# Nanobody design against low molecular weight phosphotyrosine protein phosphatase 1

The target is low molecular weight phosphotyrosine protein phosphatase 1 from Endopterygota: MVRKVLMICLGNICRSPIAEVVMVDTLEKANVKDVEVDSAAIGGWHVGNRADPRAISTLQKHGLKCTHIVRQIRKQDFSEFDYIFGMDEDNMSELRRLAPKGSKAELLMLGDFGLEKKNRIIEDPYYERGAEGFETAYQQCVVACAAFMKERLQK

The starting nanobody, numbered sequentially like the target, is: QVQLQESGGGLVQSGGSLRLSCAASRNLKLYATVGWYRQAPGNQRELVASIEYDGSTKYVDSVKGRFTISRDIAENTVYLQMNSLNPEDTAVYYCKGALWLDFDLGDYWGKGTQVTVSS

This is the structural model for those sequences.
Amino acid sequence: MVRKVLMICLGNICRSPIAEVVMVDTLEKANVKDVEVDSAAIGGWHVGNRADPRAISTLQKHGLKCTHIVRQIRKQDFSEFDYIFGMDEDNMSELRRLAPKGSKAELLMLGDFGLEKKNRIIEDPYYERGAEGFETAYQQCVVACAAFMKERLQK
Amino acid sequence: QVQLQESGGGLVQSGGSLRLSCAASRNLKLYATVGWYRQAPGNQRELVASIEYDGSTKYVDSVKGRFTISRDIAENTVYLQMNSLNPEDTAVYYCKGALWLDFDLGDYWGKGTQVTVSS
Repeated sequence: MVRKVLMICLGNICRSPIAEVVMVDTLEKANVKDVEVDSAAIGGWHVGNRADPRAISTLQKHGLKCTHIVRQIRKQDFSEFDYIFGMDEDNMSELRRLAPKGSKAELLMLGDFGLEKKNRIIEDPYYERGAEGFETAYQQCVVACAAFMKERLQK
Repeated sequence: QVQLQESGGGLVQSGGSLRLSCAASRNLKLYATVGWYRQAPGNQRELVASIEYDGSTKYVDSVKGRFTISRDIAENTVYLQMNSLNPEDTAVYYCKGALWLDFDLGDYWGKGTQVTVSS
């Protein structure tokens, strides 16, 4: 049975594309099969665009390629995906509001996996001048995706 | 909960000023638009001013040059500065928010705040 993982942030150009690519890489390196990963936005203003150039560059520095095209989260995502991840508490609040009653998706904050309490929030780096916040988000995703895979996908 | 709460209404003399506030319970970036509407007795609720996610603004002709809509993202608050008020501005003023994403396609309204302009 194919398990489906959706990574969500506000704009789907910074954090969730990083999380998507890192999750795919984590699964590949562990030879975990039959898991599909996607990402989407709560907001609609970047739909149809690629990820932020800083997100793409950060992933490229780590040997990873991002080709995701931004889309908005849909009502059917809550019935199609097994796991839907927010990056911060605002994301989680919106996911809880949007989720239809009785939908199967488990709503989780990615940083609840493997990260220390003080680092649980994967902060929005969009308004930073440089790429430091993107590298921080990448490192958080590496830890969190590995922990999530071990806890929920490798059984 | 999506909640909007207006404040700042009251009684003011013709020519005076008031500043209305609309406090949002959710991050203002989640709103595609936030607007001020008003309803005088016997009339339909009508748009006064709106601010889009990118900061662009729209005004009904009768308030242009007198009213200014603005926002403070850090405080999750939208403002309506009302100057040069006249008795025709007397109404209940409502804050309305439209989220980028709402599967129920609902508009979110505050409870309203009364503005009364005496001659």

All structures and binding effects described here come from computation, not from measurement.

## CDR1 and CDR3

What does the replacement L101Y do in the binder's CDR3?

It is predicted to be harmful, so the starting design remains the template, the best design so far. Neither version settles into a reliable position on the target, which leaves no contacts to explain the difference.

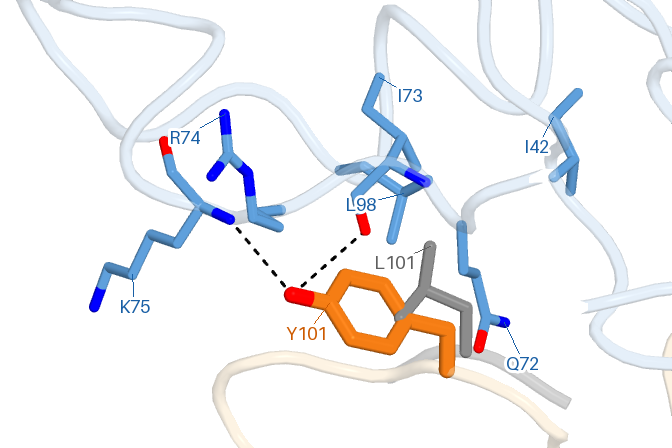
L101Y is shown near target I42, K75 and L98, with the old side chain gray, the new one orange and target residues blue. Throughout, dashed lines are the polar contacts of just the one model drawn; some don't hold up in repeat predictions, and the text doesn't count them.

What if it comes as part of L30Y + A32L + L101Y + G106E?

This step is predicted to strengthen binding and becomes the template. A defined pose appears, with binder Y30 in CDR1 against target L10, I42 and E94, and binder Y101 against target R97. Tyrosine plausibly suits these mixed greasy and polar surfaces. Binder L32 and E106 make no lasting contact, but no single replacement can be given the credit.

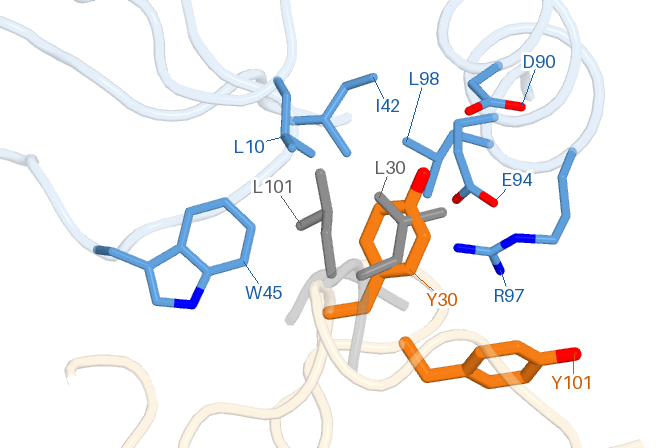
L30Y + L101Y is shown with target L10, I42, E94 and R97.

How does the binder fare with Y30L + Y101V?

The pair is predicted to be beneficial, and both replacements enter the template. Binder L30 keeps only target E94, while V101 has no steady partner. Elsewhere, binder R26 meets target R97, and target D90 trades a salt bridge with binder K29 for a hydrogen bond with binder N27. These rearranged contacts do not clearly explain the gain.

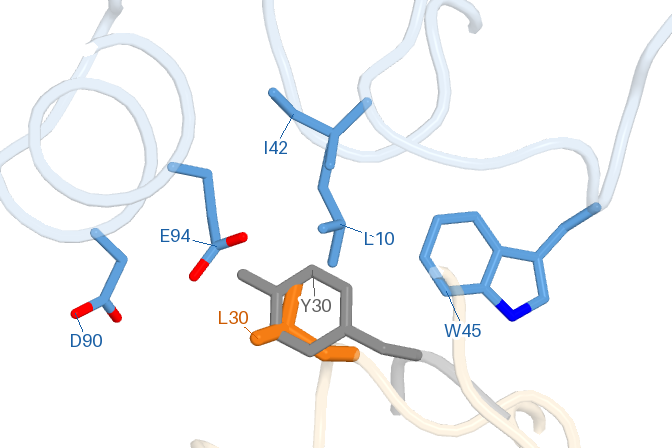
Y30L is shown with target L10, I42, D90 and E94.

What comes of L30F + L32V in CDR1?

Binding is predicted to weaken greatly, and the template stays. Binder F30 reaches target L10, I42 and D90 as well as E94. Binder V32 rests on target W45, which L32 only grazes, and the salt bridge from binder K29 to target D90 returns. The contacts do not account for the loss, and they show that touching more of the target need not improve a design.

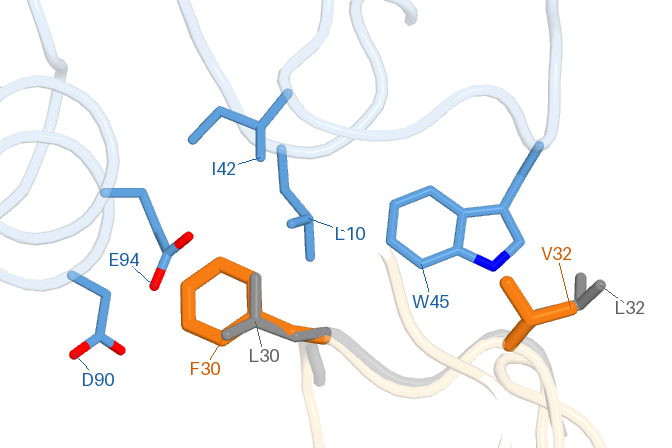
L30F + L32V is shown with target L10, I42, W45, D90 and E94.

## CDR2 and the neighboring loops

What is the effect of L32E + Y53L?

It is predicted to be strongly deleterious and is not kept. In the template, binder Y53 in CDR2 lies against target W45 and H46 and makes a backbone hydrogen bond with target Y127. The variant has no dependable pose. Removing that ring, or placing a charge beside target W45 at binder position 32, could each be responsible.

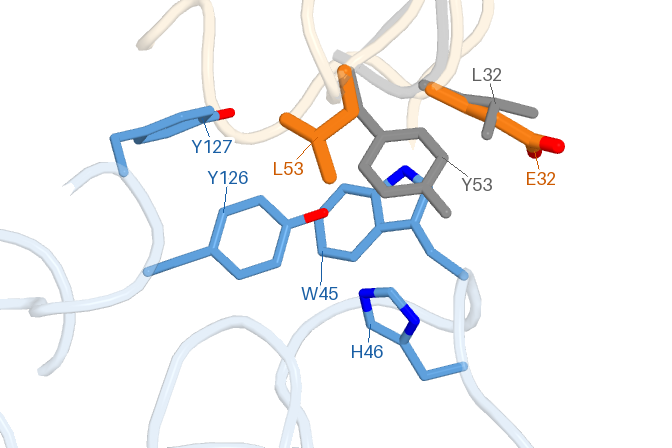
L32E + Y53L is shown with target W45, H46, Y126 and Y127.

How does N27L + Y53M + D54F + W100L turn out?

This step is predicted to be very harmful, leaving the template unchanged. The model no longer places the binder with confidence. Besides Y53, the step removes binder N27, which hydrogen bonds to target D90, and binder W100, whose broad ring covers target G43, G44, W45 and Q72. Binder D54 only brushes target Y126 beforehand. The damage cannot be assigned to one replacement.

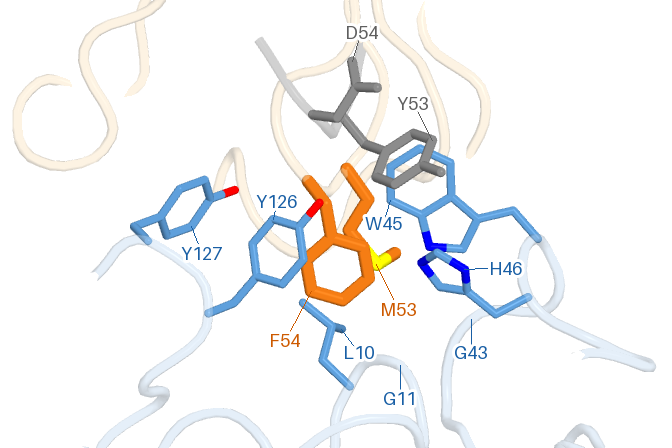
Y53M + D54F is shown with target W45, H46, Y126 and Y127.

And L30Y + Y31R + Y53S + D102I?

The set is predicted to weaken binding sharply and is dropped. Again the pose becomes uncertain. In the template, binder L30 rests on target E94, while binder Y31 and D102 lightly touch target W45 and L98, respectively. Serine is probably too small to cover target W45 and H46 as binder Y53 does, though the other replacements may contribute.

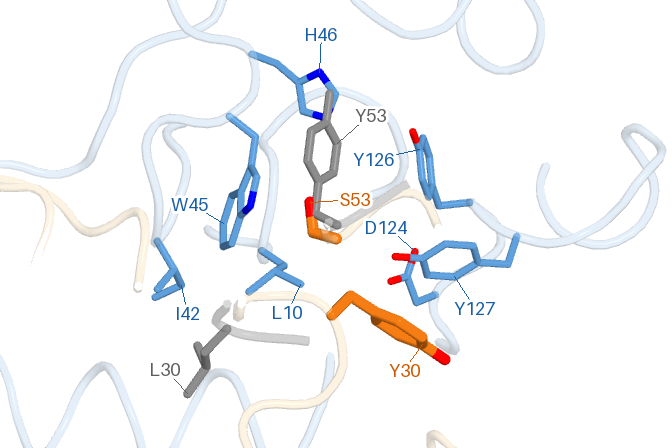
L30Y + Y53S, laid onto the template's pose, is shown with target L10, I42, W45 and H46.

## Side chains along CDR3 and CDR1

What does D102E + F103K do to CDR3?

The pair is predicted to be highly deleterious, so the template stands. Binder F103 ordinarily nestles among target I73, R74, K75, F78 and L98, whereas the variant finds no reliable pose. Lysine would bring a positive charge into a greasy site flanked by positive residues. That seems a likelier cause than lengthening the peripheral binder D102, but this step does not separate them.

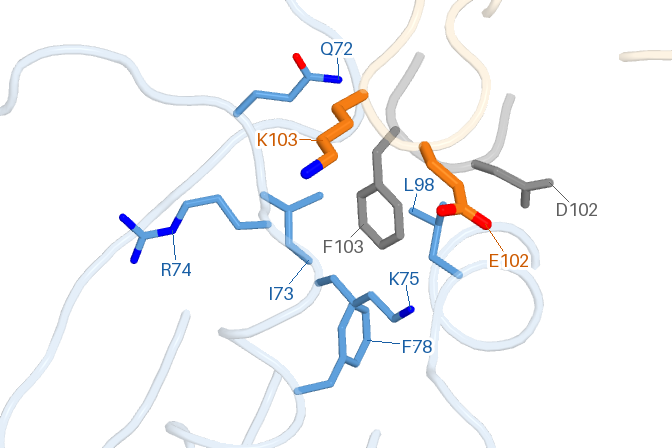
D102E + F103K, laid onto the template's pose, is shown with target I73, R74, K75, F78 and L98.

Does Y31F + L99A make a difference?

It is predicted to be helpful, and the design becomes the template. Binder F31 skims target W45 just as Y31 does, and neither leucine nor alanine at binder position 99 steadily touches the target. Binder F103 gains a backbone hydrogen bond with target Q72. The benefit may therefore be indirect, through how the loops sit.

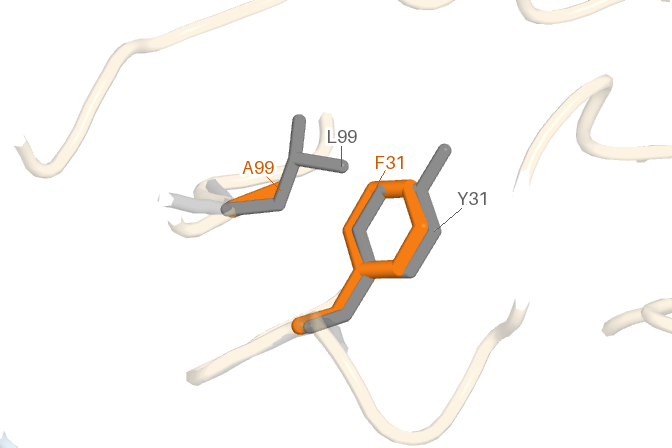
Y31F + L99A is shown, with no target residue close enough to be drawn.

What follows from F31Y + L32Y + S56A + V101L?

This combination is predicted to weaken binding and is not carried forward. Binder positions 31 and 32 keep their contacts with target W45, position 56 still has no steady partner, and L101 just reaches target L98. However, binder Y53 loses target H46 and binder W100 loses target Q72. The added bulk may nudge those rings out of place.

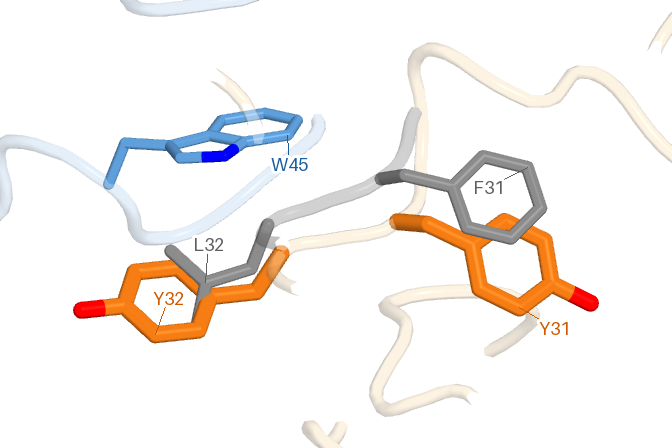
F31Y + L32Y is shown with target W45.

What does L30Y do on its own?

It is predicted to strengthen binding and joins the template. Binder Y30 adds target L10 and I42 to the contact with E94, probably because its ring reaches farther than leucine. Binder K29 regains its salt bridge with target D90, and binder V101 forms a backbone hydrogen bond with target R97. Binder R26 stops packing against target R97, and binder N27 loses its bond to target D90.

This suggests that the earlier gain from Y30L + Y101V owes more to the valine, although the surrounding sequence has since changed.

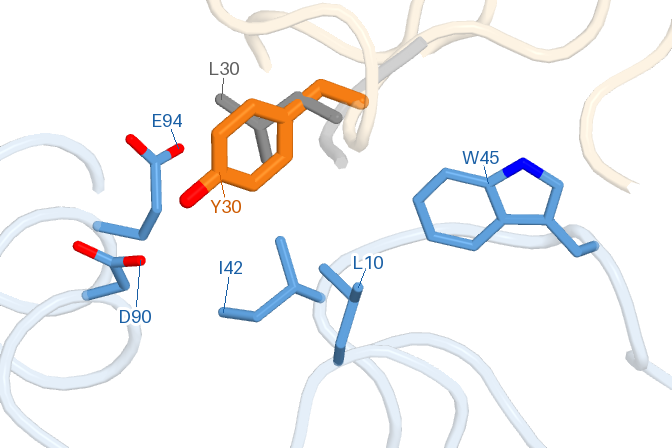
L30Y is shown with target L10, I42, D90 and E94.

## Binder positions 53 and 103

What happens with Y53V alone?

The replacement is predicted to be very harmful and is discarded. Binder V53 still touches target W45 but no longer meets H46. A short, branched side chain apparently cannot span both target rings.

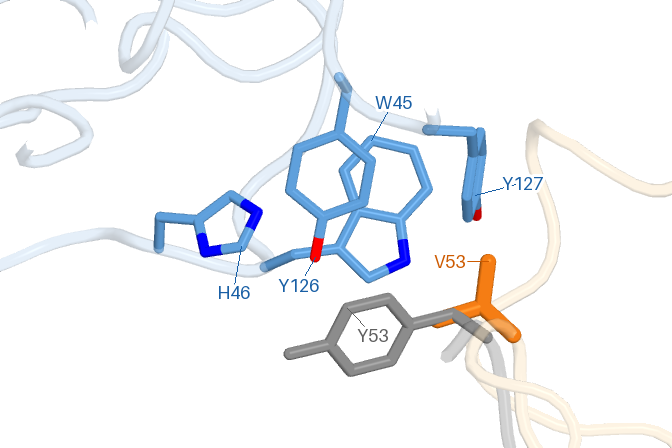
Y53V is shown with target W45, H46, Y126 and Y127.

How does the longer side chain of Y53L compare with the template?

It too is predicted to weaken binding greatly, so tyrosine stays. Binder L53 keeps target W45 and loses H46, and the backbone hydrogen bond between binder F31 and target W45 disappears. Hydrophobicity alone seems insufficient here.

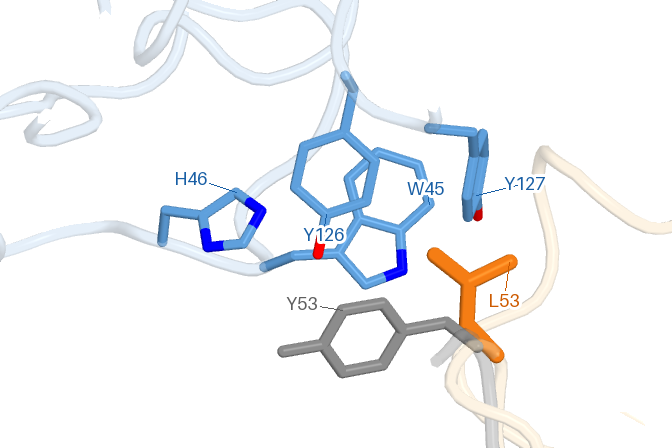
Y53L is shown with target W45, H46, Y126 and Y127.

What about F103D, near target R74 and K75?

A strongly deleterious effect is predicted, and the template keeps F103. With aspartate there is no trustworthy pose, despite the opposite charges nearby. Together with the lysine variant, this suggests that the site needs a nonpolar partner for target I73, F78 and L98 more than a charge of either sign.

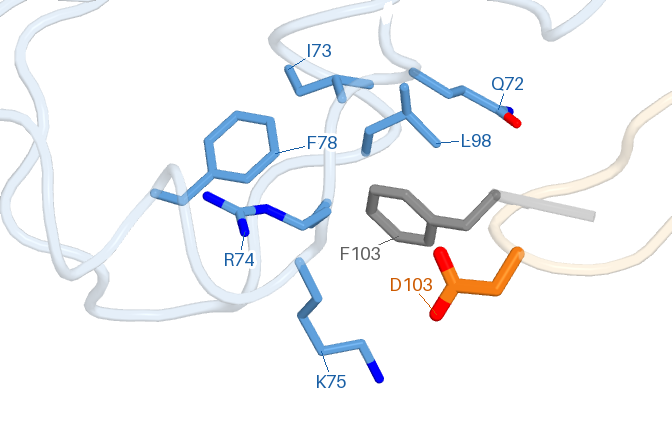
F103D, laid onto the template's pose, is shown with target I73, R74, K75, F78 and L98.

Where does Y53R + D104T lead?

The step is predicted to be severely harmful and is not adopted. Binder R53 lies on target W45, hydrogen bonds to H46 and makes a backbone hydrogen bond with Y127. Binder L32 also settles on target W45, while T104 gives up the faint contact of D104 with target Q72.

Meanwhile, binder Y30 loses target I42, and binder F31 and V101 lose their backbone bonds with target W45 and R97. The new polar contacts may be a poor substitute for an aromatic ring, though D104T could share the blame.

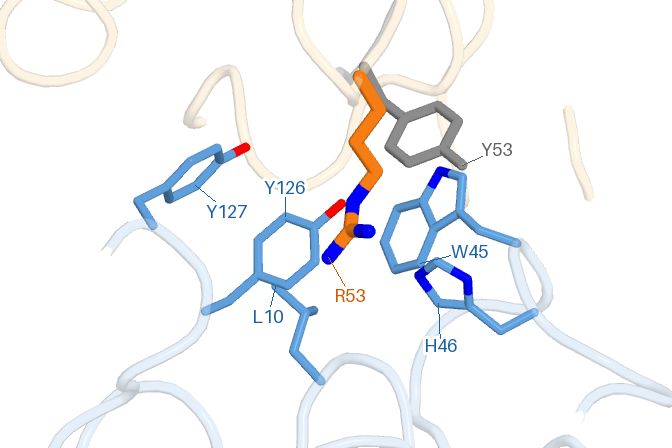
Y53R is shown with target W45, H46, Y126 and Y127.

## What the target wants from a binder

The best design carries L30Y + Y31F + A32L + L99A + L101V + G106E. It has a confident modelled interface and is predicted to bind far better than the start: QVQLQESGGGLVQSGGSLRLSCAASRNLKYFLTVGWYRQAPGNQRELVASIEYDGSTKYVDSVKGRFTISRDIAENTVYLQMNSLNPEDTAVYYCKGAAWVDFDLEDYWGKGTQVTVSS

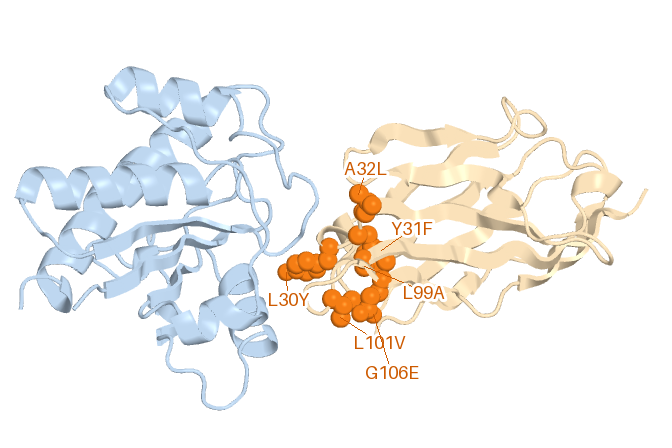
The whole final complex is shown with the target pale blue, the binder pale orange and the side chains that differ from the start as orange spheres.

The predictions favor an interface built on aromatic side chains. Single replacements support binder Y30 against target L10, I42 and E94, binder Y53 across target W45 and H46, and binder F103 among target I73, R74, K75, F78 and L98. Binder W100 covers target G43, G44 and W45, although it is never changed alone.

Around these rings, the modelled salt bridges join binder K29 to target D90, binder R26 to target E94, and binder D102 to target R97. Binder R26 also lies near the like charge of target R97, a possible cost. Binder F31 and V101 contribute backbone hydrogen bonds with target W45 and R97, respectively.

The predictions argue against non-aromatic side chains at binder position 53 and against charge at position 103. They also caution against choosing a replacement merely because it adds contacts.